User: How does this antibody Fv sit on its target, a DUF7674 family protein from the Chryseobacterium group?

Target: MNKLNEEKAVEYIKQSFPKMESEIFSISGEHNFGCVLQLMVDRTKMLLDESNLFEIIEVIKKTEWIYKNGNSYVRYMIENIFVLCFNSLKKRAQTQQWKIIEQEICSDFLTIYNHQTQNNKMINSNY

Starting design: VH: QVQLVQSGAEVKKPGASVKLSCKASGFTFTDAYISWVRQAPGQGLEWMGEIRPKNGKTNYAQKFQGRVTITADTSTSTAYMELSSLRSEDTAVYYCARPGETTSRSSGGTILIGFDSWGQGTLVTVSS VL: DIQMTQSPSSLSASVGDKVTITCHASQGLYRYLAWYQQKPGKAPKPLIYAASNLYSGVPSRFSGGGSGADYTLTISSLQPEDFATYYCQQYFQTPYTFGQGTKVEIK

The two are predicted to dock like this:
């Protein structure tokens, strides 16, 4: 079974989140996976402002599925756009909201997130 | 040992306010949340709101928004709940409660465990 | 707000009976559900957290289960001290909400 490329990943996102379909269509040019991931980040922040933790966790779990089944480019883009935003989500969330969200993040994403956080601490402490 | 000890029973007239206290011991007060939950006679449990003593941030159930004020005094490890414009349907036992946490033995992460500690309750009677 | 509906509202049972109480939430909870036991004049006593984990000191005849929006509390062999009112509660998001309670009475 071939790994998901970015076009198949975008189709999976459309099927998983019908409310995003019109926004994805409005992206200029070809289906741009980076822009679609940024739309997912922006929507996750809106869902957090609405206290809709159920849909936030659904977004995370569907993105984890794409990550596990994606090719190297898809995995790279998810790490550097979607997972990278977890720190900004944490700062935006109330403490108990983040504790709920964090408990539902899979080990792969937690490992990436923790590594990114540790790298930021190393860079900041060297200056 | 975790303890939540509440102030004594109150009798109030309609239109008055009541302020209840909940003194905490056996845990780091500033690291927790404190909730207030009430129970009218013969009725179920109703969450009113919470406070995080570390920063004073509160969340209230919409039903009580505008009438309830929850505060905390970190120097005495005491939470307070004030309910204004009392009505007869505010007659209830009022509980403070602490949501608990434990640590996963397998992952080392935090596990949320619901209200693991409850105060003894304070009866507030509102009658003319 | 997440609405919690317990069933039944009350039941009569004999010592030794198996008792099952159900709790339906208006949305999925990802198992952030607790059960409490309350006797008259007393504060609620925690029984179960995370849908299925027993609090310390709770007898093994109590068990919990379920996922999504539907959860259960089971007492495998009812004892005289188990006659009480039982509440489910979601702690997934504020406002936290309780079921209306299930009163378990001696037959």
């Amino acid at each position: 079974m071939n790994k998901l490329n970015e076009e198949k990943a975008v189709e999976y996102i459309k099927q998983s989140f019908p409310k995003m379909e019109s926004e994805i269509f409005s992206i200029s040019g070809e289906h741009n996976f980076g822009c679609v991931l940024q739309l997912m980040v922006d929507r996750t922040k809106m869902l957090l402002d609405e206290s809709n933790l159920f849909e936030i966790i659904e977004v995370i779990k569907k993105t984890e599925w794409i990550y596990k089944n994606g090719n190297s480019y898809v995995r790279y883009m998810i790490e550097n756009i979607f997972v990278l935003c977890f720190n900004s989500l944490k700062k935006r969330a109330q403490t108990q909201q983040w504790k709920i969200i964090e408990q539902e993040i899979c080990s792969d994403f937690l490992t990436i997130y923790n590594h990114q956080t540790q790298n930021n601490k190393m860079i900041n402490s060297n200056y | 040992q975790v303890q939540l000890v509440q102030s004594g029973a109150e009798v109030k007239k309609p239109g008055a306010s009541v302020k209840l206290s909940c003194k905490a011991s056996g845990f780091t007060f500033t690291d927790a949340y404190i909730s207030w939950v009430r129970q009218a006679p013969g009725q179920g449990l109703e969450w009113m709101g919470e406070i995080r003593p570390k920063n004073g941030k509160t969340n209230y159930a919409q039903k009580f928004q505008g009438r309830v004020t929850i505060t905390a005094d970190t120097s005495t490890s005491t939470a307070y709940m004030e309910l204004s414009s009392l009505r007869s349907e505010d007659t209830a036992v009022y509980y403070c409660a602490r949501p608990g946490e434990t640590t996963s033995r397998s992952s080392g992460g935090t596990i949320l465990i619901g209200f693991d500690s409850w105060g003894q309750g304070t009866l507030v009677t509102v009658s003319s | 707000d997440i609405q919690m509906t317990q069933s039944p509202s009350s039941l009569s049972a004999s010592v030794g009976d198996k008792v099952t109480i159900t709790c339906h939430a208006s949305q999925g909870l990802y198992r952030y559900l607790a059960w409490y036991q309350q006797k008259p004049g007393k504060a609620p006593k925690p029984l179960i957290y995370a849908a299925s984990n027993l609090y310390s000191g709770v007898p093994s005849r109590f068990s919990g289960g379920g996922s999504g929006a539907d959860y259960t509390l089971t007492i495998s062999s009812l004892q005289p001290e188990d006659f009480a009112t039982y509440y489910c509660q979601q702690y997934f998001q504020t406002p936290y909400t309780f079921g209306q309670g299930t009163k378990v009475e001696i037959k």

Expert: The light chain (LC) lays Tyr30, Tyr32 and Phe92 against a helical surface around the target's Phe54, Ile57 and Ile100. The heavy chain (HC) meets target residues from Gln94 to Gln103. Numbering is sequential along each chain. All structures and effects here are computed by a model rather than measured. Each trial alters the best design so far, called the template.

User: What about HC arginine 52 to aspartate with lysine 57 to valine?

Expert: In CDR-H2, Arg52 hydrogen-bonds to target Thr95 and Lys57 rests against target Gln94. Predicted binding is greatly improved, making this the template. Both contacts persist, and LC Gln93 now meets target Leu53. Shedding positive charge near target Lys99 may help, though neither substitution is isolated.

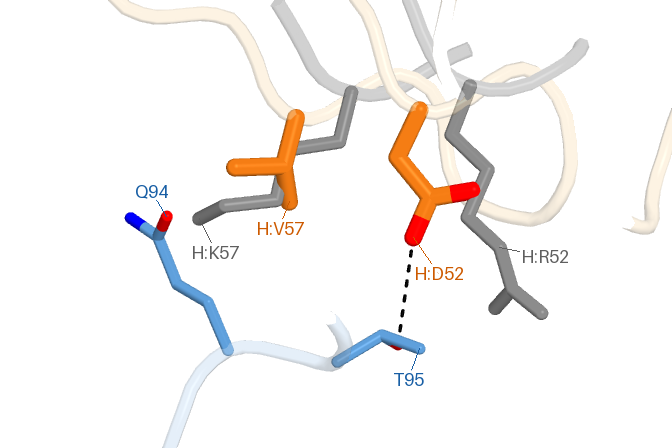
HC arginine 52 to aspartate and lysine 57 to valine beside target Gln94 and Thr95, with old side chains gray, new ones orange and the target blue. Only one of the repeated predictions is pictured each time, with dashes for its possible hydrogen bonds; the description keeps to bonds found in a majority of the models.

User: And HC tyrosine 33 to phenylalanine with LC tyrosine 91 to proline?

Expert: Tyr33 leans on target Gln96, while Tyr91 grazes target Ile100. The pair is predicted to be deleterious. Both replacements keep those contacts, but LC Tyr32 loses its hydrogen bond to target Gln103. Proline may distort CDR-L3.

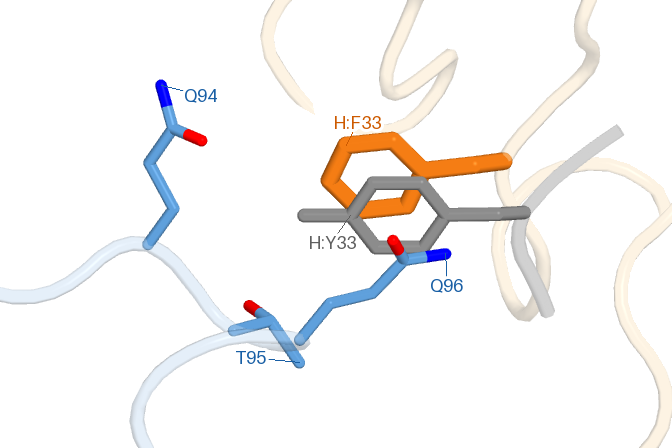
HC tyrosine 33 to phenylalanine near target Gln94, Thr95 and Gln96.

User: HC asparagine 59 and threonine 110, both to arginine?

Expert: Asn59 hydrogen-bonds to target Gln94, and Thr110 in CDR-H3 brushes target Gln103. This variant ranks worse. Arg59 keeps the bond, but Arg110 lies close to target Lys99, suggesting charge repulsion.

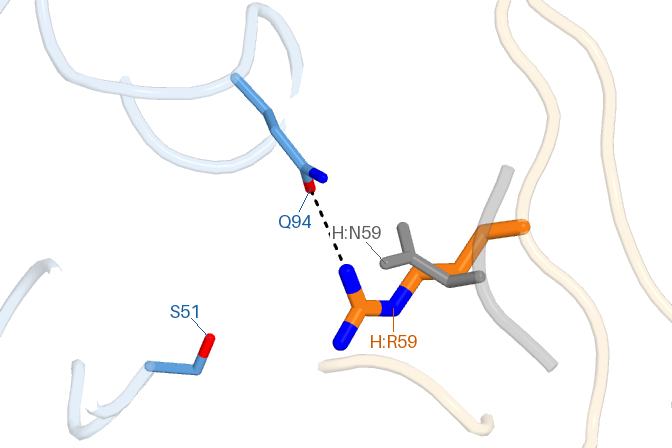
HC asparagine 59 to arginine with target Ser51 and Gln94.

User: What of LC tyrosine 32 to arginine and tyrosine 91 to isoleucine?

Expert: Tyr32 in CDR-L1 covers target Ile100 and hydrogen-bonds to Gln103 and Glu104; Tyr91 only skims Ile100. Predicted binding is reduced. Arg32 forms a salt bridge with Glu104 and bonds to Ile100's backbone, but stops packing against that residue. The new polar contacts may not repay the lost aromatic cover.

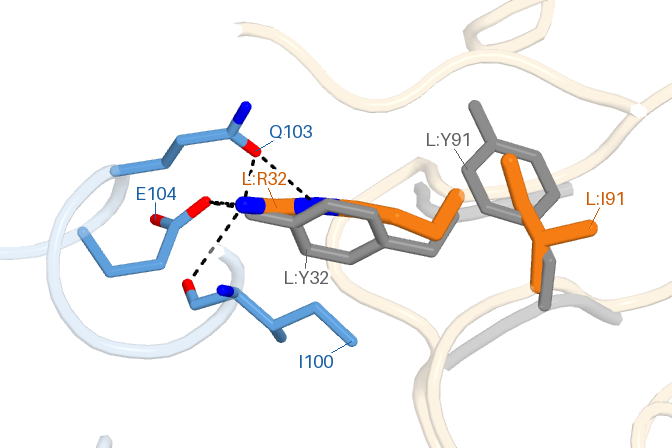
LC tyrosine 32 to arginine and tyrosine 91 to isoleucine by target Ile100, Gln103 and Glu104.

User: How about HC threonine 102 to valine, serine 107 to threonine and isoleucine 111 to serine?

Expert: Of these CDR-H3 residues, the first two lack steady target contact, and Ile111 grazes target Gln103. The trio is predicted to be beneficial and becomes the template. Thr107 reaches target Glu102 and Leu110, and HC Ser104 and Ser106 bond to Gln103, which LC Tyr32 no longer does. LC Tyr96 gains a bond to target Gln96. The loop seems to settle into a closer fit.

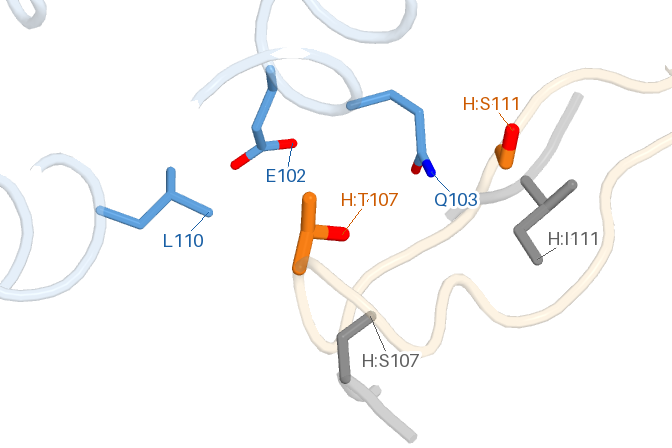
HC serine 107 to threonine and isoleucine 111 to serine by target Glu102, Gln103 and Leu110, with the old binder overlaid on the new pose.

User: LC tyrosine 30 to phenylalanine with glutamine 93 to lysine?

Expert: Tyr30 lies across target Phe54, Ile57, Lys61 and Glu104 and hydrogen-bonds to Glu58. Gln93 touches target Leu53 and bonds to its backbone. By the model, this variant is far less likely to bind, and its placement is uncertain. Phenylalanine lacks the hydroxyl for Glu58, but the lysine could also be responsible.

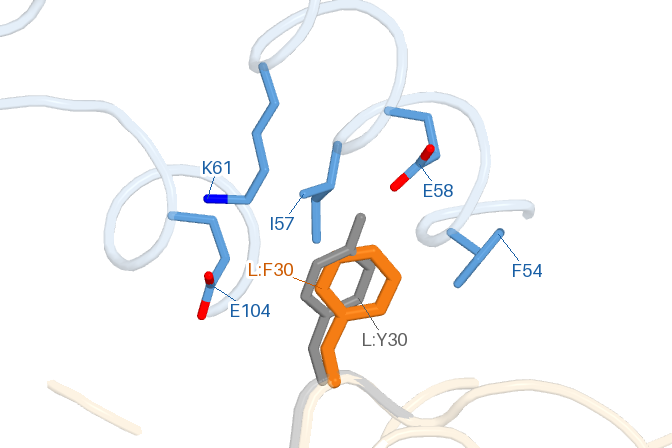
LC tyrosine 30 to phenylalanine, overlaid on the template's pose, with target Phe54, Ile57, Glu58, Lys61 and Glu104.

User: And HC aspartate 52 to leucine with serine 111 to arginine?

Expert: In this template they only lightly touch target Thr95 and Gln103, respectively. The substitutions are predicted to be harmful. Arg111 presses against Gln103, while HC Ser104 and Ser106 lose their bonds to it, so the larger side chain may displace its neighbors.

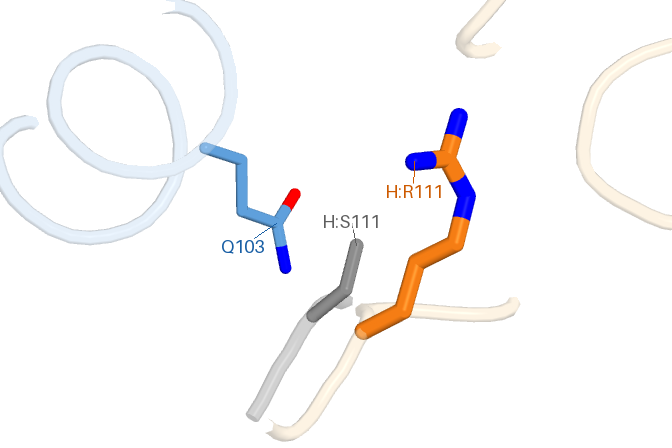
HC serine 111 to arginine next to target Gln103.

User: What happens with HC leucine 112 to arginine and LC tyrosine 96 to valine?

Expert: Leu112 nestles against target Gln96, Lys99 and Ile100, and LC Tyr96 bonds to that same glutamine. Predicted binding is sharply reduced, with no reliable structure for the complex. Arginine would bring positive charge to a greasy spot beside Lys99, and valine cannot make the hydrogen bond.

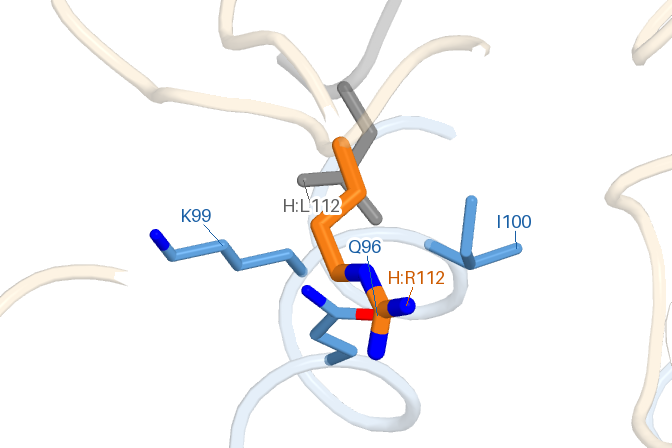
HC leucine 112 to arginine, overlaid on the template's pose, with target Gln96, Lys99 and Ile100.

User: LC tyrosine 30 to histidine with phenylalanine 92 to tryptophan?

Expert: Tyr30 spans the target surface around Phe54 and Glu58, while Phe92 sits among target Leu53, Phe54, Ile57 and Ile100. The pair ranks far worse, and the model cannot place it with confidence. Histidine may cover too little, or tryptophan may overfill this hydrophobic patch.

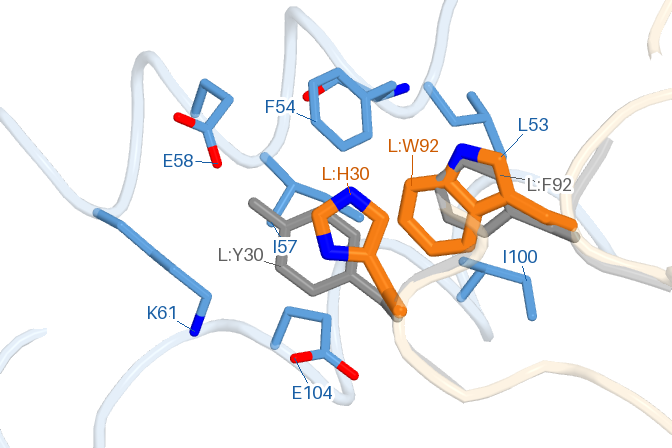
LC phenylalanine 92 to tryptophan and tyrosine 30 to histidine, overlaid on the template's pose, around target Leu53, Phe54, Ile57, Glu58 and Ile100.

User: How about HC glutamate 101 to aspartate with LC glycine 28 to isoleucine?

Expert: Glu101 forms a salt bridge with target Lys99, and Gly28 skims target Phe54. This is predicted to be strongly deleterious, leaving no dependable pose. Aspartate might fall short of the lysine, or isoleucine might strain CDR-L1.

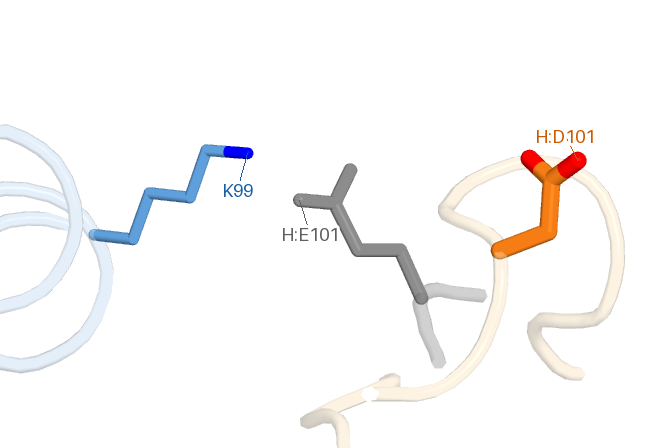
HC glutamate 101 to aspartate, overlaid on the template's pose, with target Lys99.

User: And HC tyrosine 33 to proline, glutamate 101 to glutamine and leucine 112 to valine?

Expert: Tyr33 touches target Gln96, Glu101 pairs with Lys99, and Leu112 meets both along with Ile100. The model finds this variant less likely to bind. Pro33 keeps its contact, Gln101 trades the salt bridge for a hydrogen bond, and Val112 misses Gln96. The serine bonds to target Gln103 also disappear, suggesting a looser CDR-H3.

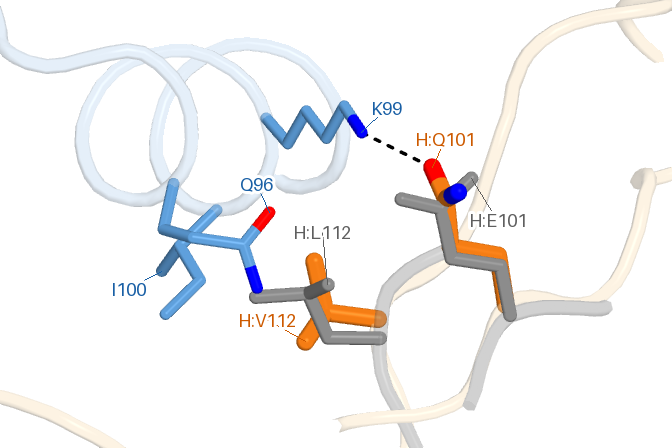
HC leucine 112 to valine and glutamate 101 to glutamine by target Gln96, Lys99 and Ile100.

User: HC tyrosine 33 to histidine with threonine 110 to tyrosine?

Expert: Tyr33 rests on target Gln96, and Thr110 now just brushes target Lys99. Predicted binding is reduced. His33 keeps the contact, and Tyr110 bonds to target Glu102 and Gln103, but HC Ser104, Ser106 and Thr107 lose their hold on those residues. The ring may crowd them out.

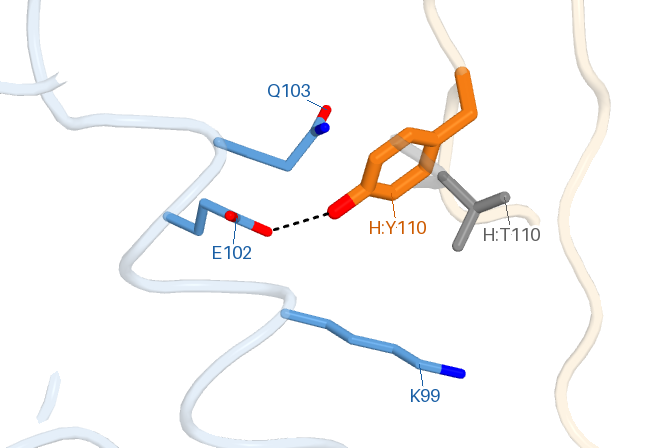
HC threonine 110 to tyrosine among target Lys99, Glu102 and Gln103.

User: What about HC tyrosine 33 to leucine with serine 106 to lysine?

Expert: Tyr33 contacts target Gln96, and Ser106 bonds to target Gln103. The pair is predicted to be roughly neutral, so the template stays. Leu33 still meets Gln96. Lys106 bonds to the target backbone at Gln103 and Ile105 and lies against Cys106 and Leu110. Losses elsewhere, including LC Tyr96's hydrogen bond, may offset those gains.

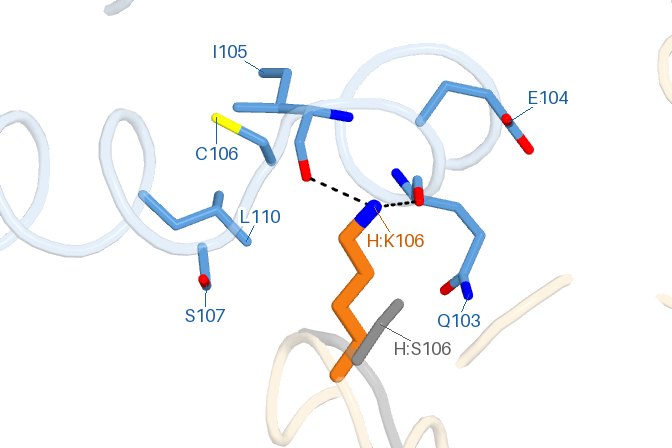
HC serine 106 to lysine near target Gln103, Ile105, Cys106 and Leu110.

User: HC threonine 107 to tyrosine with LC tyrosine 91 to phenylalanine?

Expert: Thr107 sits against target Glu102 and Leu110, while Tyr91 grazes target Ile100. The variant ranks much worse and has no trustworthy placement. A ring at 107 may be too bulky, although every replacement of Tyr91 accompanies a loss, so it may support the fold.

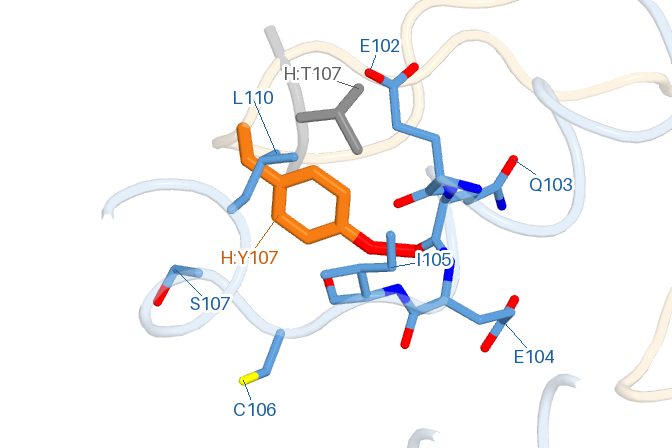
HC threonine 107 to tyrosine, overlaid on the template's pose, near target Glu102 and Leu110.

User: And LC glycine 28 to serine with tyrosine 30 to valine?

Expert: Gly28 skims target Phe54, which Tyr30 covers while bonding to Glu58. Together they are predicted to be harmful. Ser28 gains contact with Phe54, but Val30 hardly reaches the surface and cannot bond to Glu58, a plausible cost.

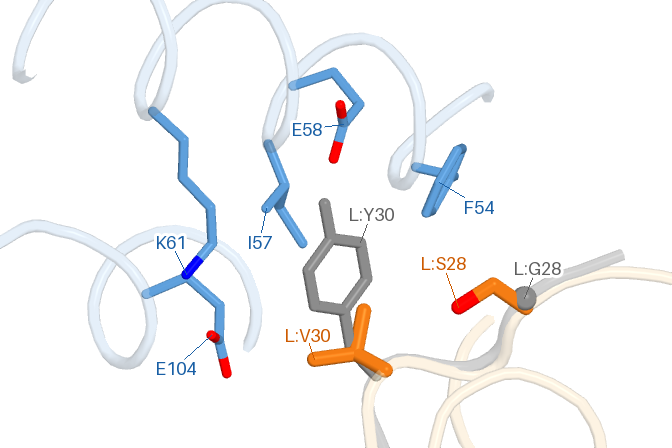
LC tyrosine 30 to valine and glycine 28 to serine facing target Phe54, Ile57, Glu58, Lys61 and Glu104.

User: How about HC serine 106 to lysine with LC glutamine 93 to asparagine?

Expert: Ser106 bonds to target Gln103, and Gln93 to target Leu53's backbone. Predicted binding is improved, and both substitutions are kept. Lys106 makes the same contacts as before, HC Thr110 bonds to target Lys99, and Asn93 bonds to target Ser51's backbone while still touching Leu53. Lysine's reach probably helps, but it is never tested alone.

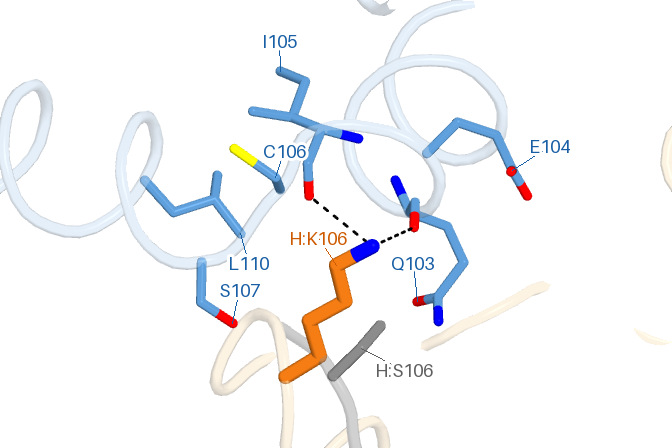
HC serine 106 to lysine alongside target Gln103, Ile105, Cys106 and Leu110.

User: Which design comes out best, and what does this target want?

Expert: That last variant, which ranks far better than the start and has a confidently predicted interface. It carries HC Asp52, Val57, Val102, Lys106, Thr107 and Ser111, plus LC Asn93.

Final design: VH: QVQLVQSGAEVKKPGASVKLSCKASGFTFTDAYISWVRQAPGQGLEWMGEIDPKNGVTNYAQKFQGRVTITADTSTSTAYMELSSLRSEDTAVYYCARPGEVTSRKTGGTSLIGFDSWGQGTLVTVSS VL: DIQMTQSPSSLSASVGDKVTITCHASQGLYRYLAWYQQKPGKAPKPLIYAASNLYSGVPSRFSGGGSGADYTLTISSLQPEDFATYYCQQYFNTPYTFGQGTKVEIK

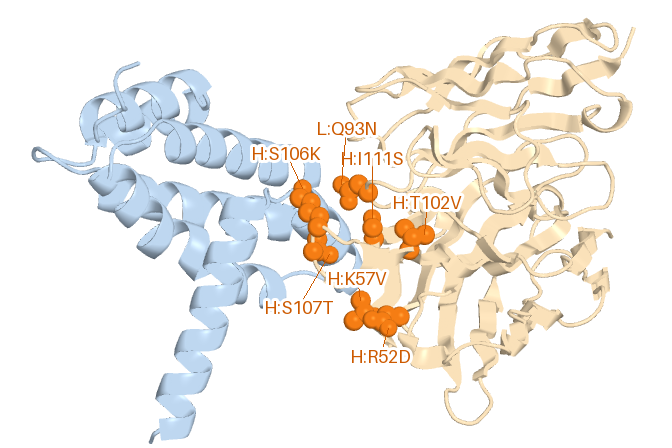
The whole final complex, with the target pale blue, the binder pale orange and side chains that differ from the start as orange spheres.

Because substitutions come in groups, single-position preferences are inferences. The predictions favor aromatic cover from LC Tyr30, Tyr32 and Phe92 over the target's Leu53, Phe54, Ile57 and Ile100, with the tyrosines bonding to Glu58 and Glu104. Around target Lys99, they favor a long acidic side chain at HC 101 and leucine at HC 112. They also favor shorter, non-basic residues at HC 52 and 57, and lysine at HC 106 together with asparagine at LC 93, both reaching target backbone. They disfavor positive charge near Lys99, bulky residues at HC 107, 110 and 111, and replacing LC Tyr30 or Tyr91.